# Mutating a nanobody at its interface with HPr

The target is HPr, a small bacterial phosphocarrier protein. The nanobody's site spans the C-terminal helix of HPr, the loop that follows it and the neighbouring N-terminal strand.

Target sequence: MKHEQTFTIINRLGLHARAAAKFVTTASQFNADIHVSRDSRQVNGKSIMGVMMLAAAKGTEIEVTAEGDDAESALQAIGELIANFFGEGQ

Starting nanobody sequence: AVQLQASGGGFVQPGGSLRLSCAASGFTSSIGVMGWFRQAPGKEREFVSYIALVTGDPYYADSVKGRFTISRDNSKNTVYLQMNSLRAEDTATYYCAKKALYRSGNKYTYEDYWGQGTQVTVSS

Computed backbone of the complex, before any changes:
Amino acid sequence: MKHEQTFTIINRLGLHARAAAKFVTTASQFNADIHVSRDSRQVNGKSIMGVMMLAAAKGTEIEVTAEGDDAESALQAIGELIANFFGEGQ
Amino acid sequence: AVQLQASGGGFVQPGGSLRLSCAASGFTSSIGVMGWFRQAPGKEREFVSYIALVTGDPYYADSVKGRFTISRDNSKNTVYLQMNSLRAEDTATYYCAKKALYRSGNKYTYEDYWGQGTQVTVSS
């Protein structure tokens, strides 16, 4: 089953190298296929280089698509990671 | 009506311990982060700790790492802050906070909520 959710990036530095690494680490804990889109550019959510290439700054909306048995859990975990500023405190 | 009820503050000597509790009620979302901020007189409010409610992932300000531990009990909608090795500079009003995620269609939105403070005083 395909699940898709839009999130707003809220941390100061956005999806830079460290935040992208945490995104990928979180996404990789799930069996679901995960893709991230900004505008019309889509990348593999389990690829650090892919996620970094989105260049999603603070205030940018991203669409996260998850397909698999744990897709809903993956989207909730990603949402909480973003809400926690990717562990950056801001 | 949503509420965040903080408790567990008090007076303690340097090196002592306290445990803060924050019970959430009235929320329709169980997804998000909960935790603590603190404010000493004459200073700006500062972040202390958050814990992710679904994943359990904790995060700490550098000033409290190794001394404070945040945990959650989702069956009681409550988070706890275990504060060990307390110092005079930890004296502050501690505020419980929640950033709740709400789903509207295919989008999550974030809402911030604040509880009333509980006083922590570390003095000889």

All structures and changes in binding described here come from computation, not from experiment. In the starting model, the nanobody's CDR1 and CDR2 loops meet the target helix around E80 and N84, while CDR3 runs along the target strand from Q5 to T8 and also reaches the helix. Each round applies its mutations to the running best, initially the starting nanobody, and every mutated residue belongs to the binder.

## The helix and its junction with the strand

Round 1 tests I31S/Y110P. I31 rests against target Q76 and E80, while Y110 hydrogen-bonds to the backbone of target T8 and touches T8, I10 and A83. The variant is predicted to bind much more weakly. It cannot be placed reliably on HPr, plausibly because both mutations remove contact surface and proline also constrains the backbone.

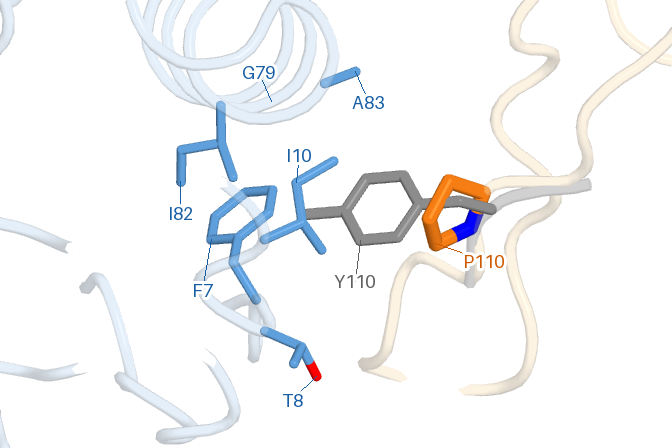
Y110P near target T8, I10 and A83, with the old side chain in gray, the new one in orange and target residues in blue. In every panel, a dashed line is a polar contact in that particular model; some don't hold up in repeat predictions, and the text doesn't count them.

Round 2 introduces Y59N/K99Y. Y59 lies against target N84 and G87, and K99 against target I10, A83 and F85. Much weaker binding is predicted, and the model finds no dependable arrangement of the complex. Asparagine may cover too little surface, or a rigid ring may not fit where the flexible lysine does.

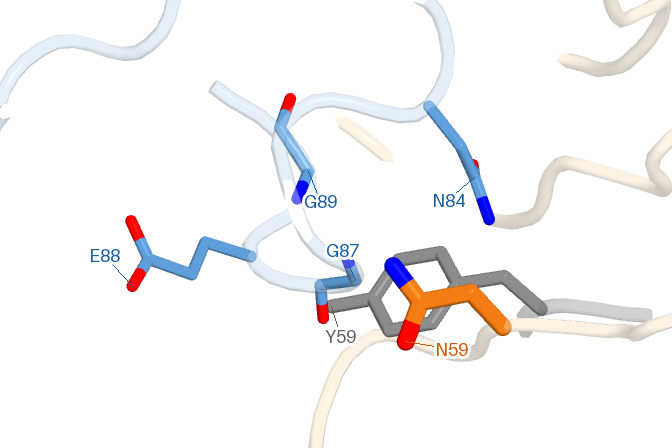
Y59N beside target N84, G87, E88 and G89.

In round 3, L53S/Y110F changes a leucine whose backbone hydrogen-bonds to target E80 and the tyrosine that spans target T8, I10 and A83. This design is predicted to bind more weakly. S53 adds a hydrogen bond to E80, but binder T55 loses its own. F110 touches target I10, I82 and A83 yet lacks the hydroxyl that bonds to T8, so the lost hydrogen bonds may outweigh the new contacts.

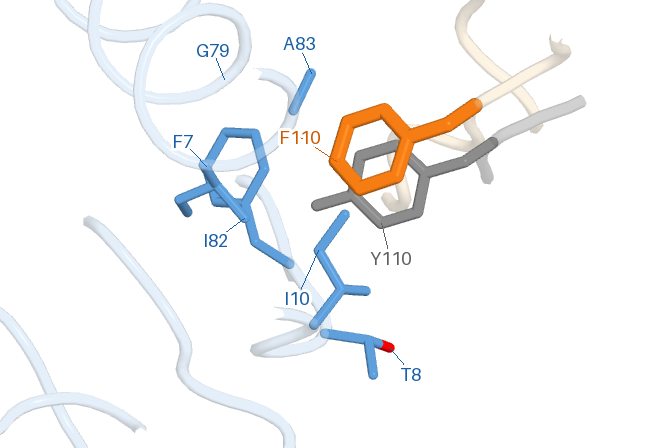
Y110F among target T8, I10, I82 and A83.

Round 4 makes G32L/T55Y. Both original residues form backbone hydrogen bonds to target E80, and T55 also touches target A77. Predicted binding is far weaker, with no trustworthy placement of the nanobody. The larger side chains probably crowd the loops around the glutamate.

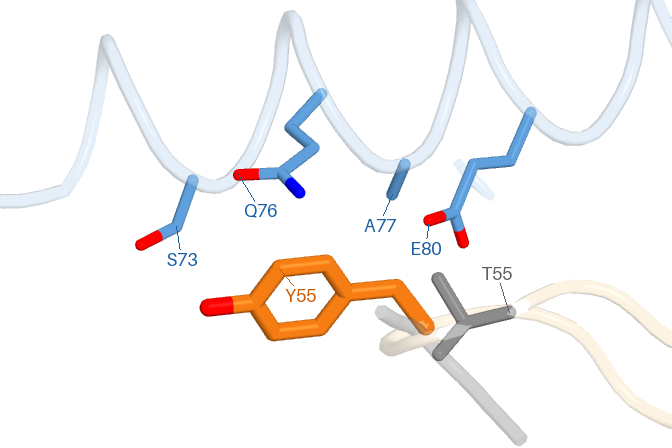
T55Y beside target S73, Q76, A77 and E80.

Round 5, L53D/K99R, alters the leucine bonded through its backbone to target E80 and the lysine against target I10, A83 and F85. The pair is expected to bind more weakly. R99 keeps those contacts and adds a hydrogen bond to the A83 backbone. D53 retains its backbone bond but puts a negative charge close to E80, making repulsion a likely cost.

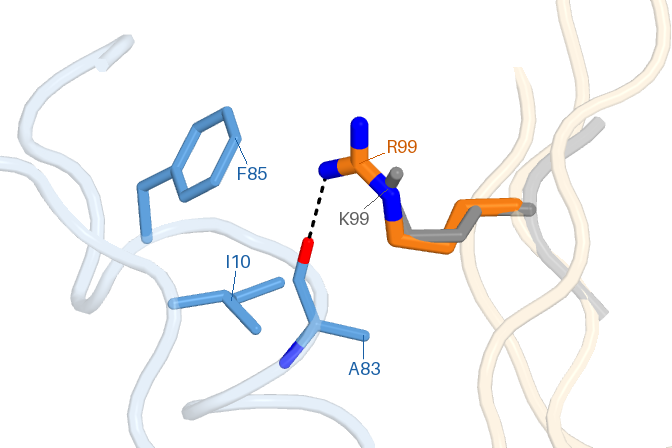
K99R with target I10, A83 and F85.

## The strand edge and the end of the helix

Round 6 tests V33T/Y108F. V33 touches target A83 and N84, while Y108 lies over target Q5 and F7 and pairs backbone to backbone with T6. The prediction is for weaker binding. F108 preserves the tyrosine's contacts, whereas T33 loses A83, which suggests that a polar side chain suits position 33 less well.

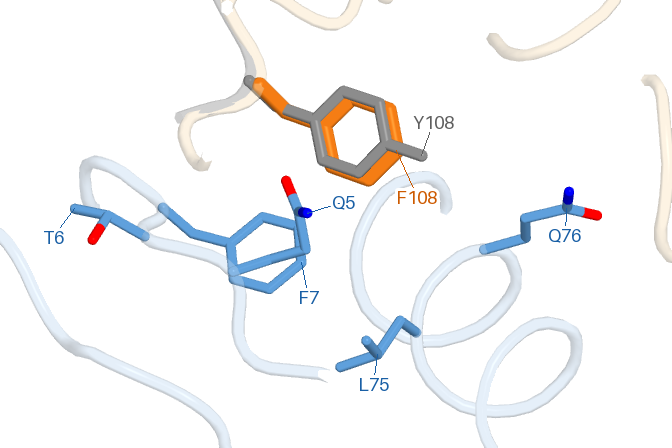
Y108F beside target Q5, T6 and F7.

Round 7 introduces N106T/Y108V. Both original residues hydrogen-bond through their backbones to that of target T6, and Y108 also touches target Q5 and F7. The variant is predicted to bind more tightly and becomes the running best. The new residues keep these interactions, while binder R103 and K107 lose contact with Q5 and T6, respectively, so contacts do not explain the gain. Threonine and valine are β-branched and favor extended backbones, which may steady the strand pairing.

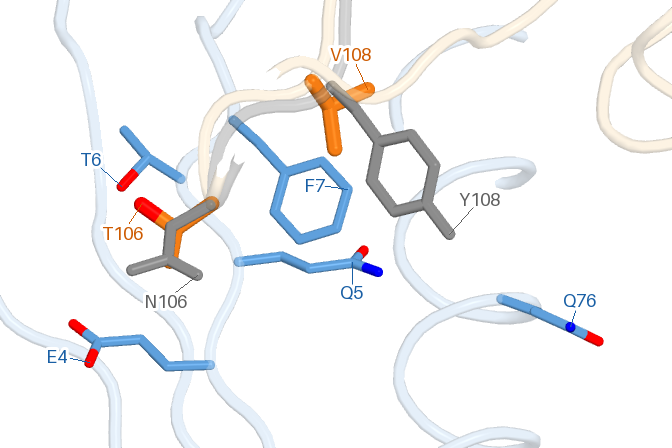
N106T/Y108V along target E4, Q5, T6 and F7.

On this new background, round 8 makes K99R/T106N. K99 touches target I10, A83 and F85, and T106 pairs with the backbone of target T6. Binding is computed to be weaker. R99 again adds a bond to the A83 backbone and N106 keeps the pairing, so no lost contact accounts for the result. Giving up threonine's strand preference is one possible cause.

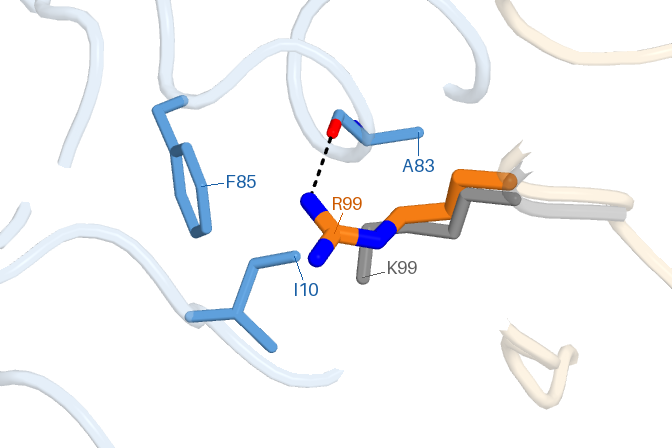
K99R next to target I10, A83 and F85.

Round 9 tests V33I/Y50D, where V33 contacts target A83 and N84 and the Y50 ring leans on N84. This design is predicted to bind more tightly, and both mutations join the running best. I33 additionally reaches target E80, and D50 hydrogen-bonds to N84. Elsewhere, binder R103 regains target Q5 and binder F47 loses target G89. Fuller packing along the helix and a polar partner for the N84 amide could each contribute.

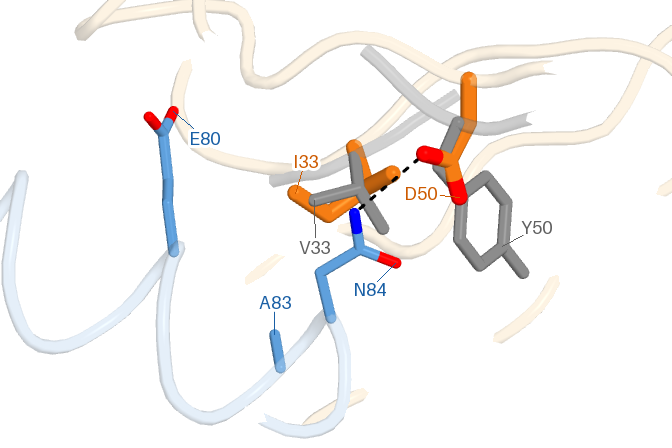
V33I/Y50D facing target E80, A83 and N84.

## The helix face and the adjoining CDR3 contacts

In round 10, I31Y/Y110H replaces the isoleucine against target Q76 and E80 and the tyrosine that bonds to target T8 and touches I10 and A83. The variant is predicted to bind much more weakly than the running best. Y31 keeps the same partners, but H110 only grazes I10. Losing the bridge between strand and helix is the likelier cause, although the added bulk at position 31 may also matter.

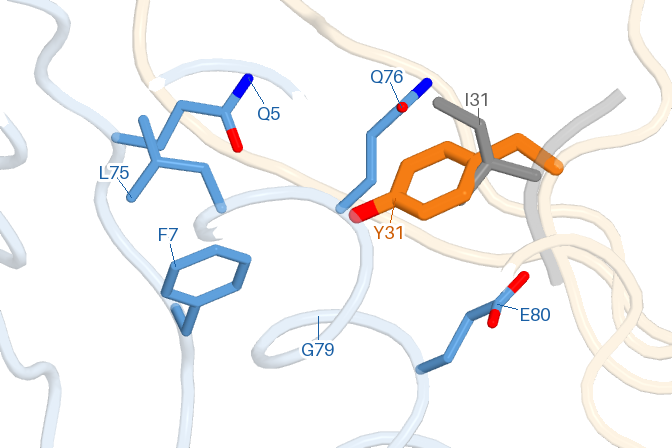
I31Y near target Q76, G79 and E80.

Round 11 applies I31S/Y110P to the current running best, in which I31 still meets target Q76 and E80, and Y110 target T8, I10 and A83. Weaker binding is predicted. Unlike in round 1, the complex can be modelled: S31 retains only Q76, and P110 makes no lasting contact with HPr. The mutations carried forward may help the interface withstand these losses.

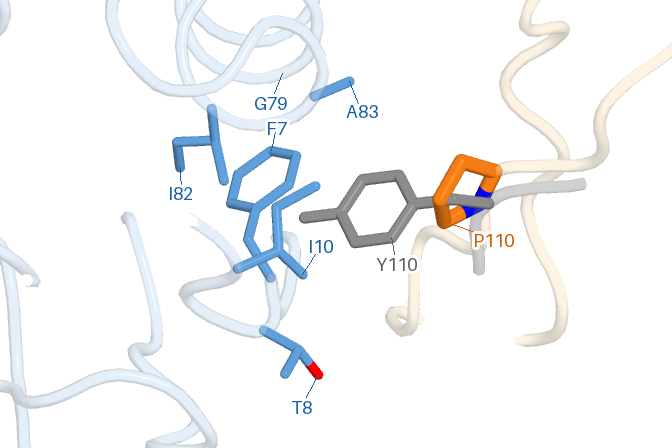
Y110P with target F7, T8, I10 and A83.

Round 12 makes G32Y/T106Y. The G32 backbone bonds to target E80, while T106 touches target E4 in the current model and pairs with T6. This variant is expected to bind far more weakly, and its position on HPr is uncertain. As in round 4, there may be no room for a large side chain in place of glycine, though the loss of T106 could add to the effect.

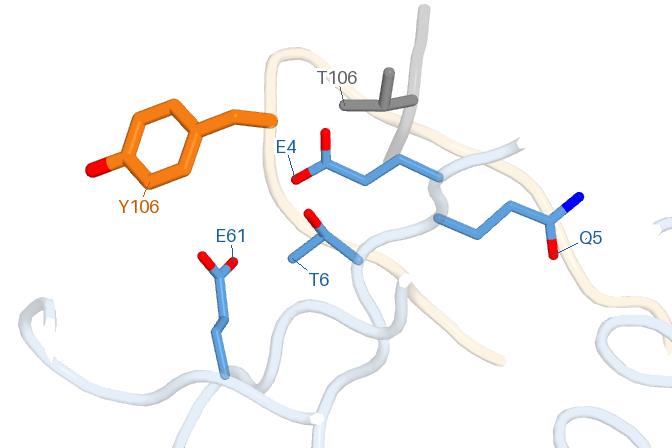
T106Y, with the variant superimposed on the earlier design's pose, beside target E4, Q5, T6 and E61.

Round 13 introduces I31N/D50S. I31 contacts target Q76 and E80, and D50 hydrogen-bonds to target N84. The design is predicted to bind more weakly. S50 still bonds to N84, while N31 loses Q76, pointing tentatively to reduced packing at position 31.

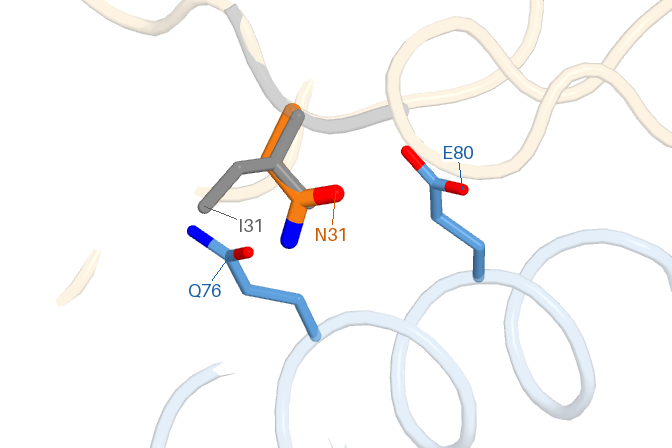
I31N beside target Q76 and E80.

Round 14 tests I33V/K99R. I33 touches target E80, A83 and N84, and K99 now touches target A83 and F85. Predicted binding is essentially unchanged, and the running best is retained. V33 keeps only N84, while R99 adds target I10 and a bond to the A83 backbone. The losses and gains may cancel, or both mutations may matter little here.

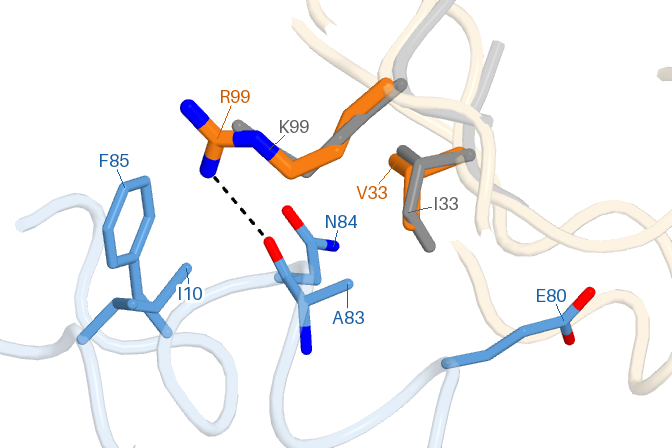
I33V/K99R with target I10, E80, A83, N84 and F85.

Round 15 makes I33R/K99Y at the same positions, where I33 meets target E80, A83 and N84, and K99 meets A83 and F85. The variant is predicted to bind much more weakly, and no reliable complex emerges. Both positions face A83, so the larger side chains may overfill this space. K99Y also features in round 2, but is never tested alone.

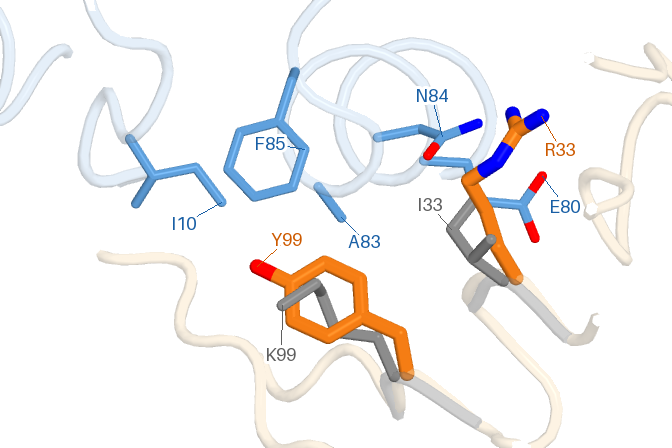
I33R/K99Y, with the variant overlaid on the earlier design's pose, near target E80, A83, N84 and F85.

In round 16, G32T/T55K changes residues that both bond through their backbones to target E80, with T55 also touching target A77. Much weaker binding is predicted. K55 keeps its backbone bond and gains a hydrogen bond to target Q29 but loses A77, while T32 scarcely reaches E80. Even a modest side chain at position 32 seems to disturb the bond that glycine makes.

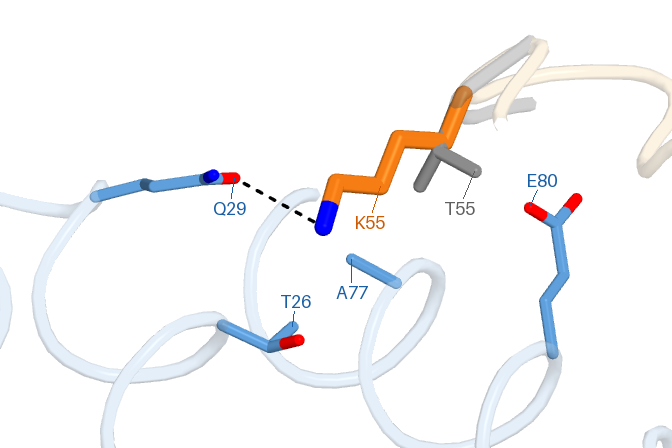
T55K among target T26, Q29, A77 and E80.

## The whole interface

The best design overall comes from round 9 and carries V33I/Y50D/N106T/Y108V. It is predicted to bind much more tightly than the starting nanobody, and its interface is modelled with confidence.

Final nanobody sequence: AVQLQASGGGFVQPGGSLRLSCAASGFTSSIGIMGWFRQAPGKEREFVSDIALVTGDPYYADSVKGRFTISRDNSKNTVYLQMNSLRAEDTATYYCAKKALYRSGTKVTYEDYWGQGTQVTVSS

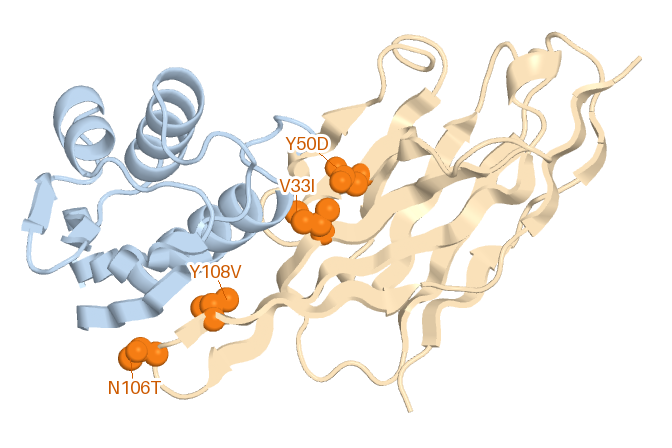
The final complex, with HPr in pale blue, the nanobody in pale orange and the side chains that differ from the start as orange spheres.

Because the mutations come in pairs, preferences at single positions remain inferences. On the helix, the predictions favor surrounding target E80 with backbone hydrogen bonds from binder G32, L53, V54 and T55. They also favor aliphatic side chains such as isoleucine at binder positions 31 and 33, and a small polar partner for target N84, such as aspartate, at position 50.

Along the strand, the predictions favor β-branched residues at binder positions 106 and 108, whose backbones pair with target T6. Tyrosine suits position 110, where its ring spans strand and helix and its hydroxyl can reach the backbone of target T8. Position 99 appears to suit a long, flexible lysine, or possibly arginine, against target A83 and F85.

The changes to avoid in the binder, on these predictions, are replacing G32, placing a negative charge at position 53, putting polar residues at 31 or 33, introducing a ring at 99 and giving up Y110. An added hydrogen bond is not enough by itself, since several variants gain one and are still predicted to bind more weakly.